# Reading a nanobody interface on a bacterial nucleotide pyrophosphohydrolase

One glutamate stands out on this target, a bacterial nucleotide pyrophosphohydrolase. It sits on a helix, and the starting nanobody reaches it from its framework and from all three CDR loops. Around it lie more acidic side chains and a stretch of nonpolar surface.

Target sequence: MKITKEAFNDLIQIERNAQDEKWGEQRHSDEKWLAIILEELGETAEAVLEKNDEALLAEAVQVAAVLQNWVTSRDFFFKTETDNREPHQ

Starting nanobody: QVQLVESGGGLVQAGGSLRLSCGASGTISNLYFWGWYRQASGKQRELVASIWNGEVPLYADSVKGRFTISRDNAKNTVYLQMNSLKPEDTAVYYCKANSKVGGRHYQYWGQGTQVTVSS

Structure prediction before any mutation:
Amino acid sequence: MKITKEAFNDLIQIERNAQDEKWGEQRHSDEKWLAIILEELGETAEAVLEKNDEALLAEAVQVAAVLQNWVTSRDFFFKTETDNREPHQ
Amino acid sequence: QVQLVESGGGLVQAGGSLRLSCGASGTISNLYFWGWYRQASGKQRELVASIWNGEVPLYADSVKGRFTISRDNAKNTVYLQMNSLKPEDTAVYYCKANSKVGGRHYQYWGQGTQVTVSS
């Protein structure tokens, strides 16, 4: 069975909607978001080792949903230089 | 403990239709998969159709366009409408549900219902 891009995107969006209904707007530091993703990747690794494709798809959807939430919940400041690029300052 | 109970199997002529039902005896927390496997004699059990996160259907290529999975939340039941049945659809059909609670995955299987398609 092949999972299409469209089916995978639908699963991610449904998961995001369910998370928002359950938890509301989530606000975390970048460090906390990264810790959440690493936890979900650990569960994904378990699914791989167990050869459990149903769990693997579920975990992949959760990883992608967390990544989407992280990126869309913060501001990005696209800068080419910063004050701290000078050594010895 | 939640039990899954299948019904609707039987003997049908090729080209005919059957509707399988799978009822759950209680609520399964954080259900992310509900669907059907089948096992023909001497073969491995294979995924036929499933509903993911209550909304996204996925089908095996061998049944696309002929089988339709649907869910009735009020009855806590999933259905498999099987149309244009072929002798190669003959198998025991098993209902399966998956949940994730506290980082752990749980599986629930029904006992199976026989579908026999005569030529």

Numbering runs sequentially along each chain and follows no antibody scheme. Every structure and binding effect here comes from computation, and none from experiment. Each variant is built on the best design so far, called the template, and compared with it. Mutations are always in the nanobody.

## 1. Y32R

The predicted binding outlook for Y32R is strongly negative. In the template, Tyr32 of CDR1 rests against the target's Ala58. With arginine there, no reliable pose emerges. A positive charge might seem to suit so acidic a target, but this spot probably favors a flat ring over the small, nonpolar alanine.

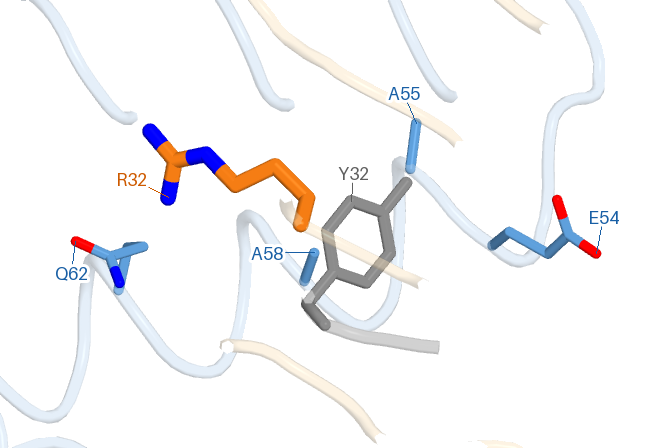
Y32R is shown near target Glu54, Ala55, Ala58 and Gln62, with the old side chain gray, the new one orange and the target's residues blue. The close-ups each come from a single predicted structure, whose polar contacts are dashed; the description keeps to bonds found in a majority of the models.

## 2. N98T/G103N

Relative to the template, N98T/G103N makes the nanobody a poorer predicted binder. Both positions are in CDR3. Thr98 keeps the hydrogen bond that Asn98 makes to the target's Glu54 and adds packing, while Asn103 presses against target Glu43, which the glycine only grazes. Elsewhere, the nanobody's His105 stops packing against target Glu59. That loss may outweigh the gains, but neither mutation can be singled out.

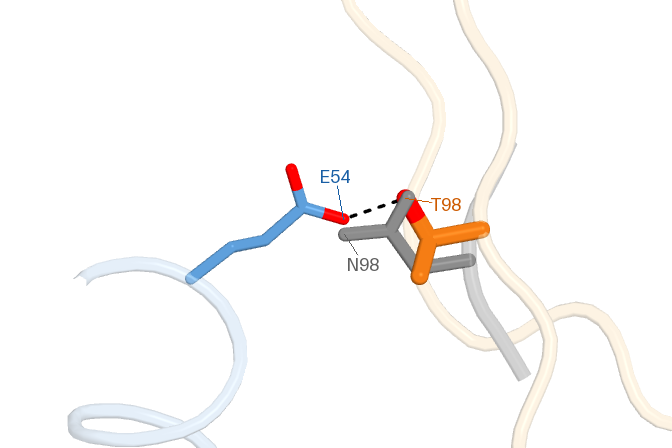
N98T is shown beside target Glu54.

## 3. L58I/G103S

In the L58I/G103S variant, the modelled association with the target is about as strong as in the template. Leu58 of CDR2 touches the target's Met1, and isoleucine reaches Ile3 as well. Ser103 settles against target Glu43. Meanwhile, the target's Glu54 loses its packing with Lys96 and its hydrogen bond with Asn98, though it gains contact with Tyr32. The changes may simply cancel, and the template stays.

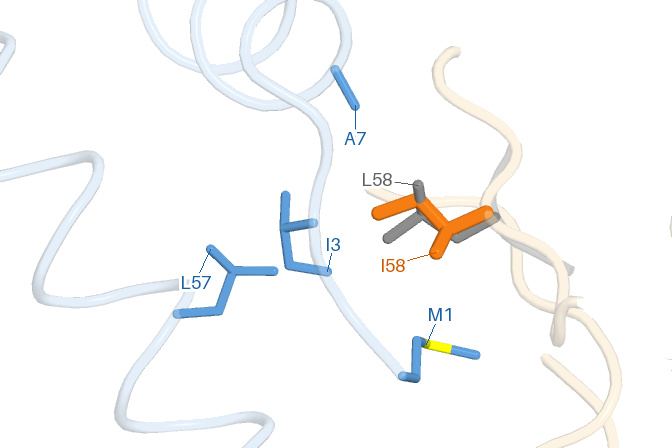
L58I is shown among target Met1, Ile3, Ala7 and Leu57.

## 4. H105M

H105M is predicted to destabilize the complex severely. His105 of CDR3 lies against the target's Ala55 and Glu59 and forms a hydrogen bond to that glutamate. The methionine variant cannot be placed on the target with confidence. Methionine offers similar bulk but no side-chain hydrogen bond donor, which suggests that the polar ring matters here.

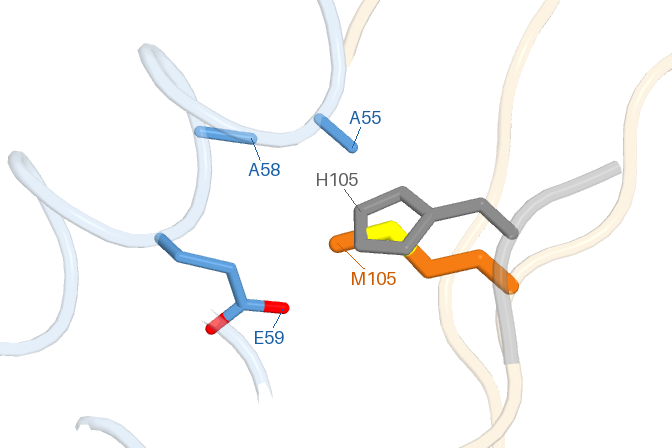
H105M is shown near target Ala55, Ala58 and Glu59.

## 5. W52R

The calculation places W52R far below the template. Trp52 of CDR2 spans the target's Leu11, Glu54 and Leu57, and with arginine the binding geometry becomes uncertain. An indole ring gives two leucines a broad, rigid surface to lean on. A flexible, charged chain is probably a poor substitute, even with a glutamate nearby.

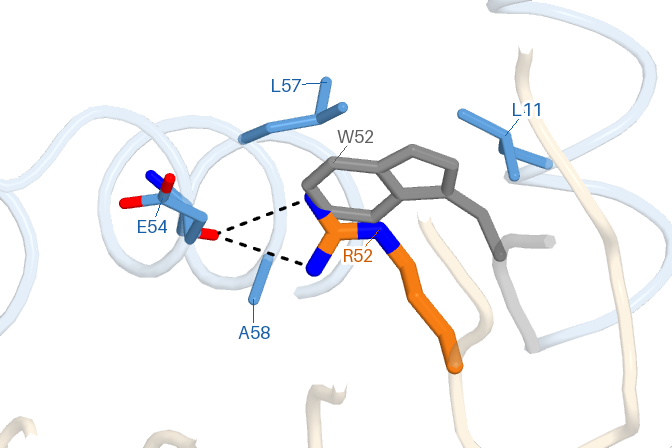
W52R is shown with target Leu11, Glu54, Leu57 and Ala58.

## 6. N53L/L58K

For N53L/L58K, the computed outlook for binding is sharply unfavorable. In the template's CDR2, Asn53 meets the target's Leu11 and Leu58 meets its Met1. The double mutant yields no trustworthy complex, so there are no new contacts to read. Lysine brings a charge to a nonpolar patch, a plausible cost, but this variant cannot separate the two mutations.

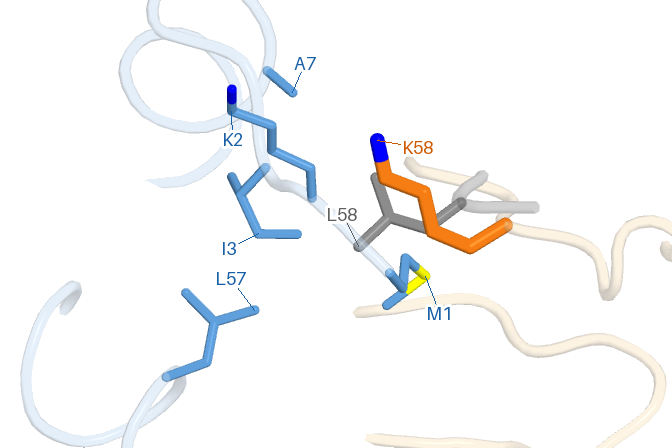
L58K is shown near target Met1, Lys2, Ile3, Ala7 and Leu57.

## 7. V56K

V56K is expected to make the nanobody a better binder than the template. Val56 of CDR2 touches the target's Asp10 and Leu11. Lysine keeps both contacts, extends to Ala7 and forms a salt bridge with Asp10. Its two-part chemistry likely explains the gain: the hydrocarbon stem covers nonpolar surface while the charged tip meets an acid.

The improvement comes even though target Glu54 loses its packing with Lys96 and its hydrogen bond with Asn98. V56K is carried forward into the new template.

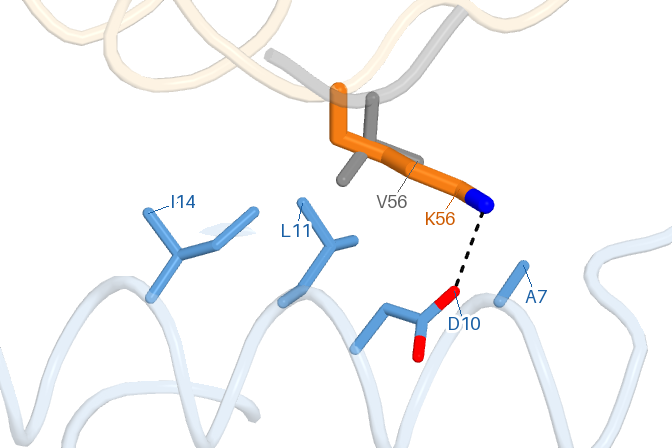
V56K is shown with target Ala7, Asp10, Leu11 and Ile14.

## 8. L58F

With L58F, predicted binding is weaker than in the template. Leu58 now only brushes the target's Met1, Ile3 and Ala7, whereas phenylalanine packs against all three and Leu11. The nanobody's Trp52 also gains target Ala58, but framework Leu47 loses Met1. The contacts look richer overall and do not readily explain the decline in this background.

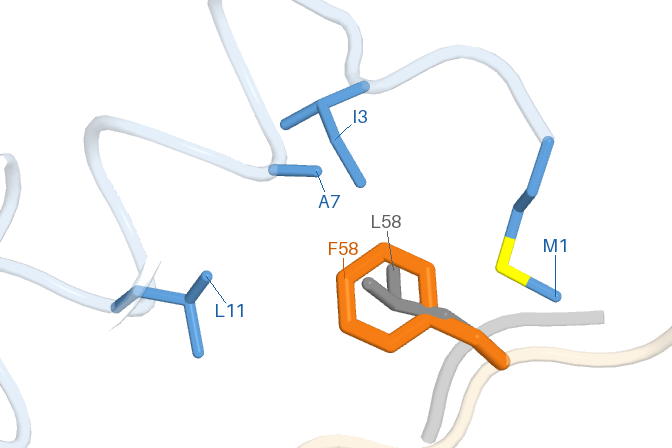
L58F is shown among target Met1, Ile3, Ala7 and Leu11.

## 9. N53L

On its own, N53L stabilizes the modelled complex. In this template, Asn53 only skims the target's Ile14 and Glu15. Leucine fits against both and against Leu11, and the nanobody's Tyr32 picks up target Glu54. Replacing a polar amide with a hydrocarbon branch plausibly suits this largely nonpolar helix face.

N53L joins V56K in the template. The result also points to L58K as the likelier problem in variant 6, although the backgrounds differ.

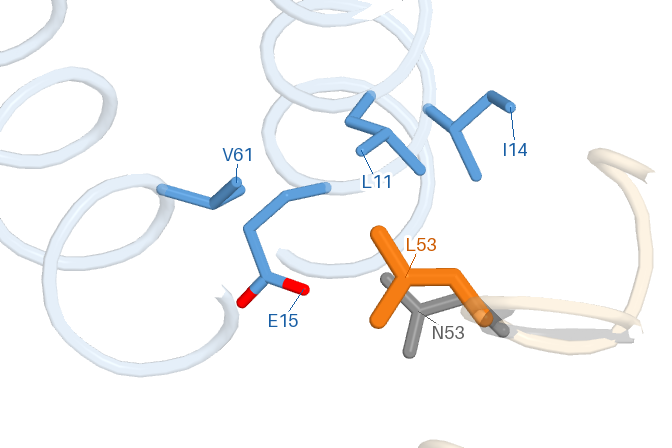
N53L is shown with target Leu11, Ile14, Glu15 and Val61.

## 10. N30F/N98G

N30F/N98G falls below the template in the prediction. At position 30 in CDR1, phenylalanine stays as marginal to the target's Lys22 as asparagine is. Gly98 gives up the packing that Asn98 makes against target Glu54. Elsewhere, Tyr32 gains target Ala55 and Lys100 gains packing with target Glu43, while Leu53 loses target Glu15. Glycine may loosen CDR3 and the new ring finds little to cover, but either mutation could be responsible.

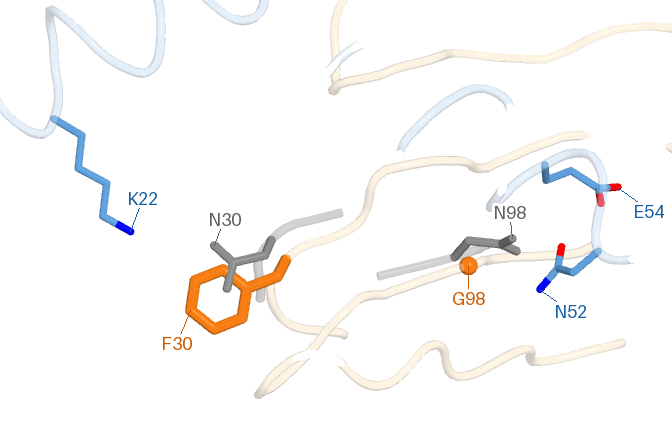
N98G and N30F are shown with target Lys22, Asn52 and Glu54.

## 11. F33M

The modelled binding outlook for F33M is roughly neutral. Phe33 of CDR1 lies against the target's Glu54, which methionine hardly reaches. Tyr32 also loses that glutamate, but Asn98 regains its hydrogen bond to it, and Leu58 packs against target Met1 again. The ring at position 33 thus appears dispensable. The template is unchanged.

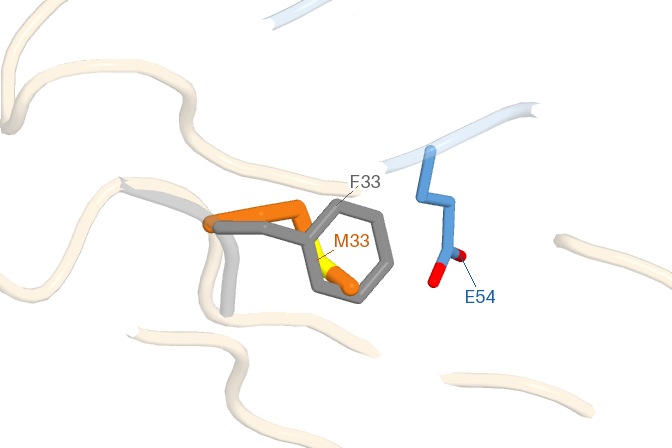
F33M is shown beside target Glu54.

## 12. Y59N

Y59N leaves the nanobody about equivalent to the template as a predicted binder. Tyrosine and asparagine at this CDR2 position both make only glancing contact with the target's Met1. A large change in chemistry with so little effect suggests a position at the rim of the interface. The template keeps Tyr59.

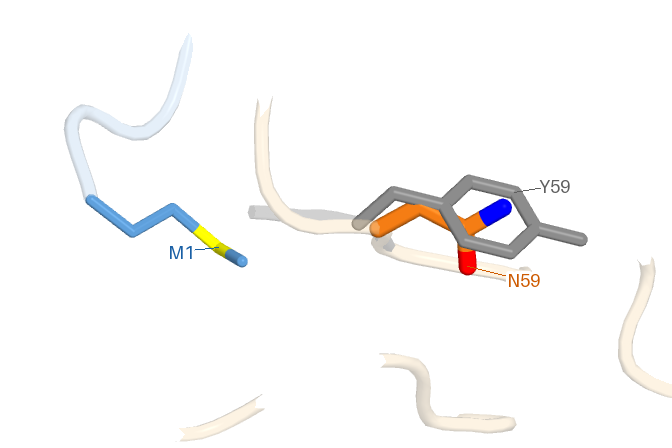
Y59N is shown near target Met1.

## 13. L58W

In the L58W variant, computed binding is much weaker than in the template. Leu58 lightly touches the target's Met1, Ile3 and Ala7. Tryptophan packs against Met1 alone, and the nanobody's Leu47 loses its contact with that residue. Since phenylalanine reaches across the patch in variant 8, the double ring is probably too large or the wrong shape to settle in.

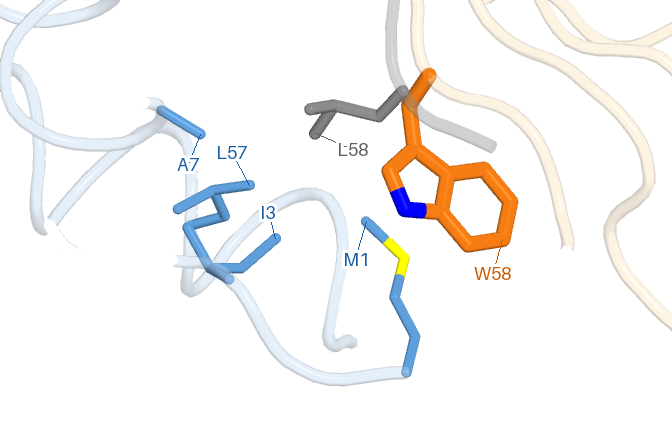
L58W is shown near target Met1, Ile3, Ala7 and Leu57.

## 14. F33M/L58F

Together, F33M/L58F are predicted to stabilize the complex. Met33 eases away from the target's Glu54, where Phe33 packs. Phe58 turns leucine's light touches into packing against target Met1, Ile3 and Ala7, and adds Leu11. Trp52 gains target Ala58, and Asn98 recovers its hydrogen bond to Glu54 as Tyr32 loses contact with it. Unlike in variant 8, Leu47 keeps its hold on Met1.

F33M alone is neutral, and L58F alone is unfavorable in the earlier template that lacks Leu53. The flexible methionine may let the interface adjust to the new ring, or Leu53 may provide the setting that ring needs. These variants do not distinguish the two explanations. Both mutations enter the template.

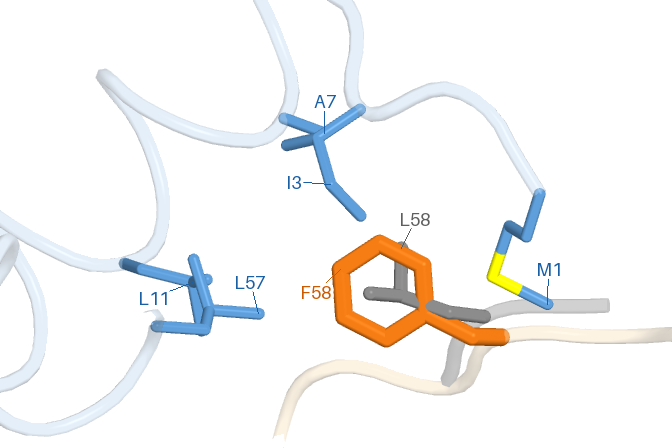
L58F is shown among target Met1, Ile3, Ala7, Leu11 and Leu57.

## 15. I28T/P57I

The calculation puts I28T/P57I about level with the template. Neither position 28 in CDR1 nor position 57 in CDR2 makes a lasting contact with the target, before or after mutation. That probably explains the small effect, and neither mutation is kept.

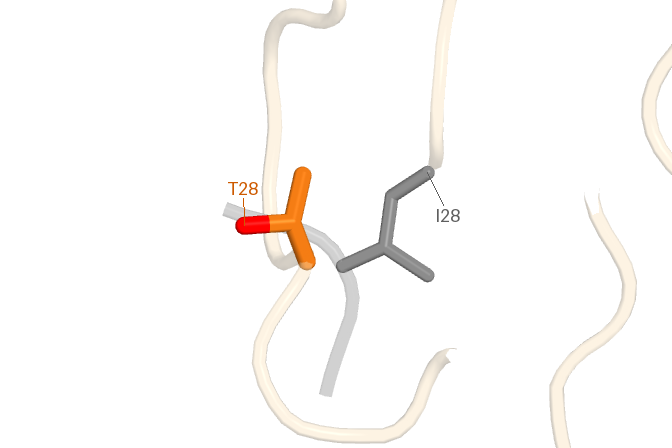
I28T is shown with no target residue close enough to be drawn.

## 16. L53V

L53V has a strongly negative predicted outlook for binding. Leu53 covers the target's Leu11, Ile14 and Glu15, while valine manages only a faint contact with Ile14. The nanobody's Glu55 loses Ile14 too. Valine is nonpolar but shorter and branched next to the backbone, so this position seems to need reach as well as hydrophobicity.

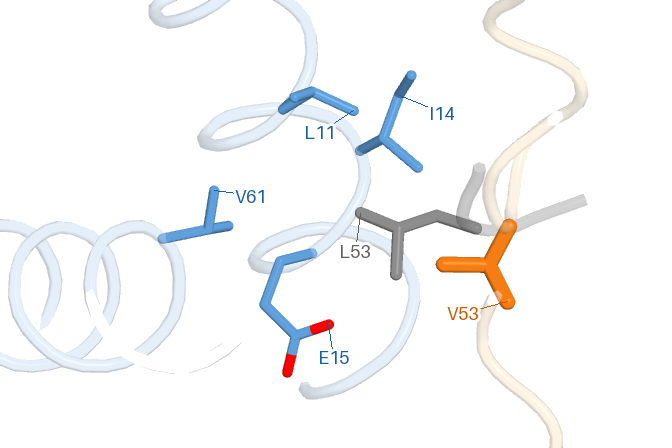
L53V is shown with target Leu11, Ile14, Glu15 and Val61.

## 17. M33Y

Compared with the template, M33Y gives a far poorer modelled binder. Tyrosine packs against the target's Glu54, which Met33 scarcely touches, but contacts fall away elsewhere: Leu47 with target Met1, Trp52 with target Ala58, and Leu53 with target Glu15. Phenylalanine is tolerated here in earlier templates, so a ring as such is unlikely to be the whole problem. The added hydroxyl, or a ring combined with Phe58, may push the interface out of register.

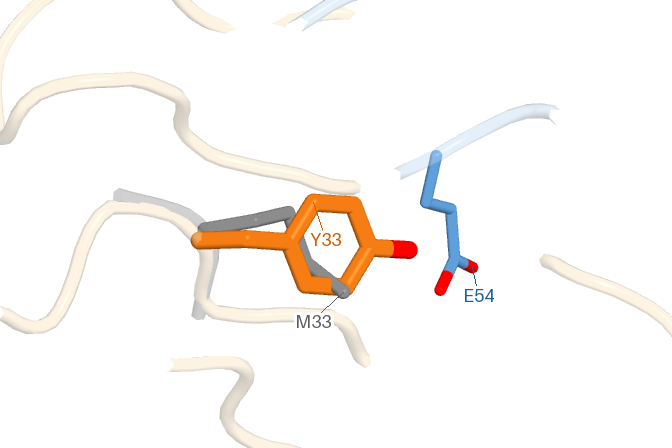
M33Y is shown beside target Glu54.

## The resulting design

The best design overall is variant 14, which carries F33M/N53L/V56K/L58F. It is predicted to bind far better than the starting nanobody, and its interface is modelled with confidence.

Final sequence: QVQLVESGGGLVQAGGSLRLSCGASGTISNLYMWGWYRQASGKQRELVASIWLGEKPFYADSVKGRFTISRDNAKNTVYLQMNSLKPEDTAVYYCKANSKVGGRHYQYWGQGTQVTVSS

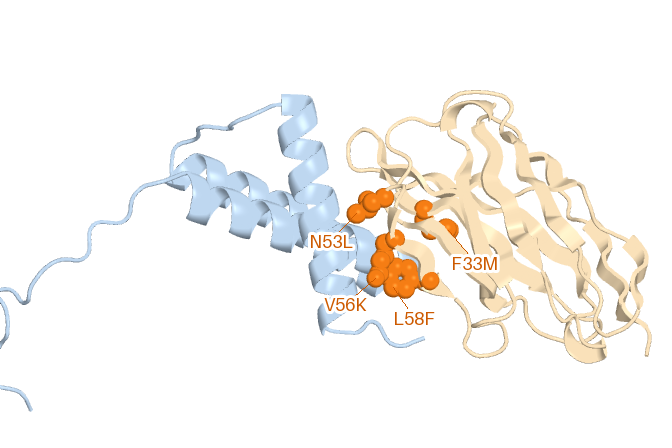
The whole final complex is shown with the target pale blue, the nanobody pale orange and the side chains that differ from the start as orange spheres.

## What this target wants from a binder

The predictions favor polar and basic partners for the target's acids. Its Glu54 takes hydrogen bonds from the nanobody's Tyr37 and Asn98 and a salt bridge from Lys96. Lys100 pairs with target Glu40, Glu43 and Glu59, and His105 adds a hydrogen bond to Glu59. Tyr37, Lys96 and Lys100 are never mutated, so their importance is inferred from contacts alone.

On the nonpolar surface, the predictions favor side chains of matching size. These are Tyr32 over target Ala58, Trp52 against target Leu57 and Ala58, and Leu53 reaching target Leu11 and Ile14. Lys56 links the two kinds of surface, lying along target Ala7 and Leu11 and ending at Asp10. Phe58 covers the patch around target Met1 and Ile3 beside Leu47, but is favored only in the design that also has Met33 and Leu53. Positions 28, 57 and 59 appear tolerant of the changes tried.

The predictions disfavor arginine at 32 or 52, methionine at 105, valine at 53, tyrosine at 33, and tryptophan or probably lysine at 58. Positive charge seems to help where it reaches an acid without giving up nonpolar packing, and extra bulk only where the neighboring contacts survive.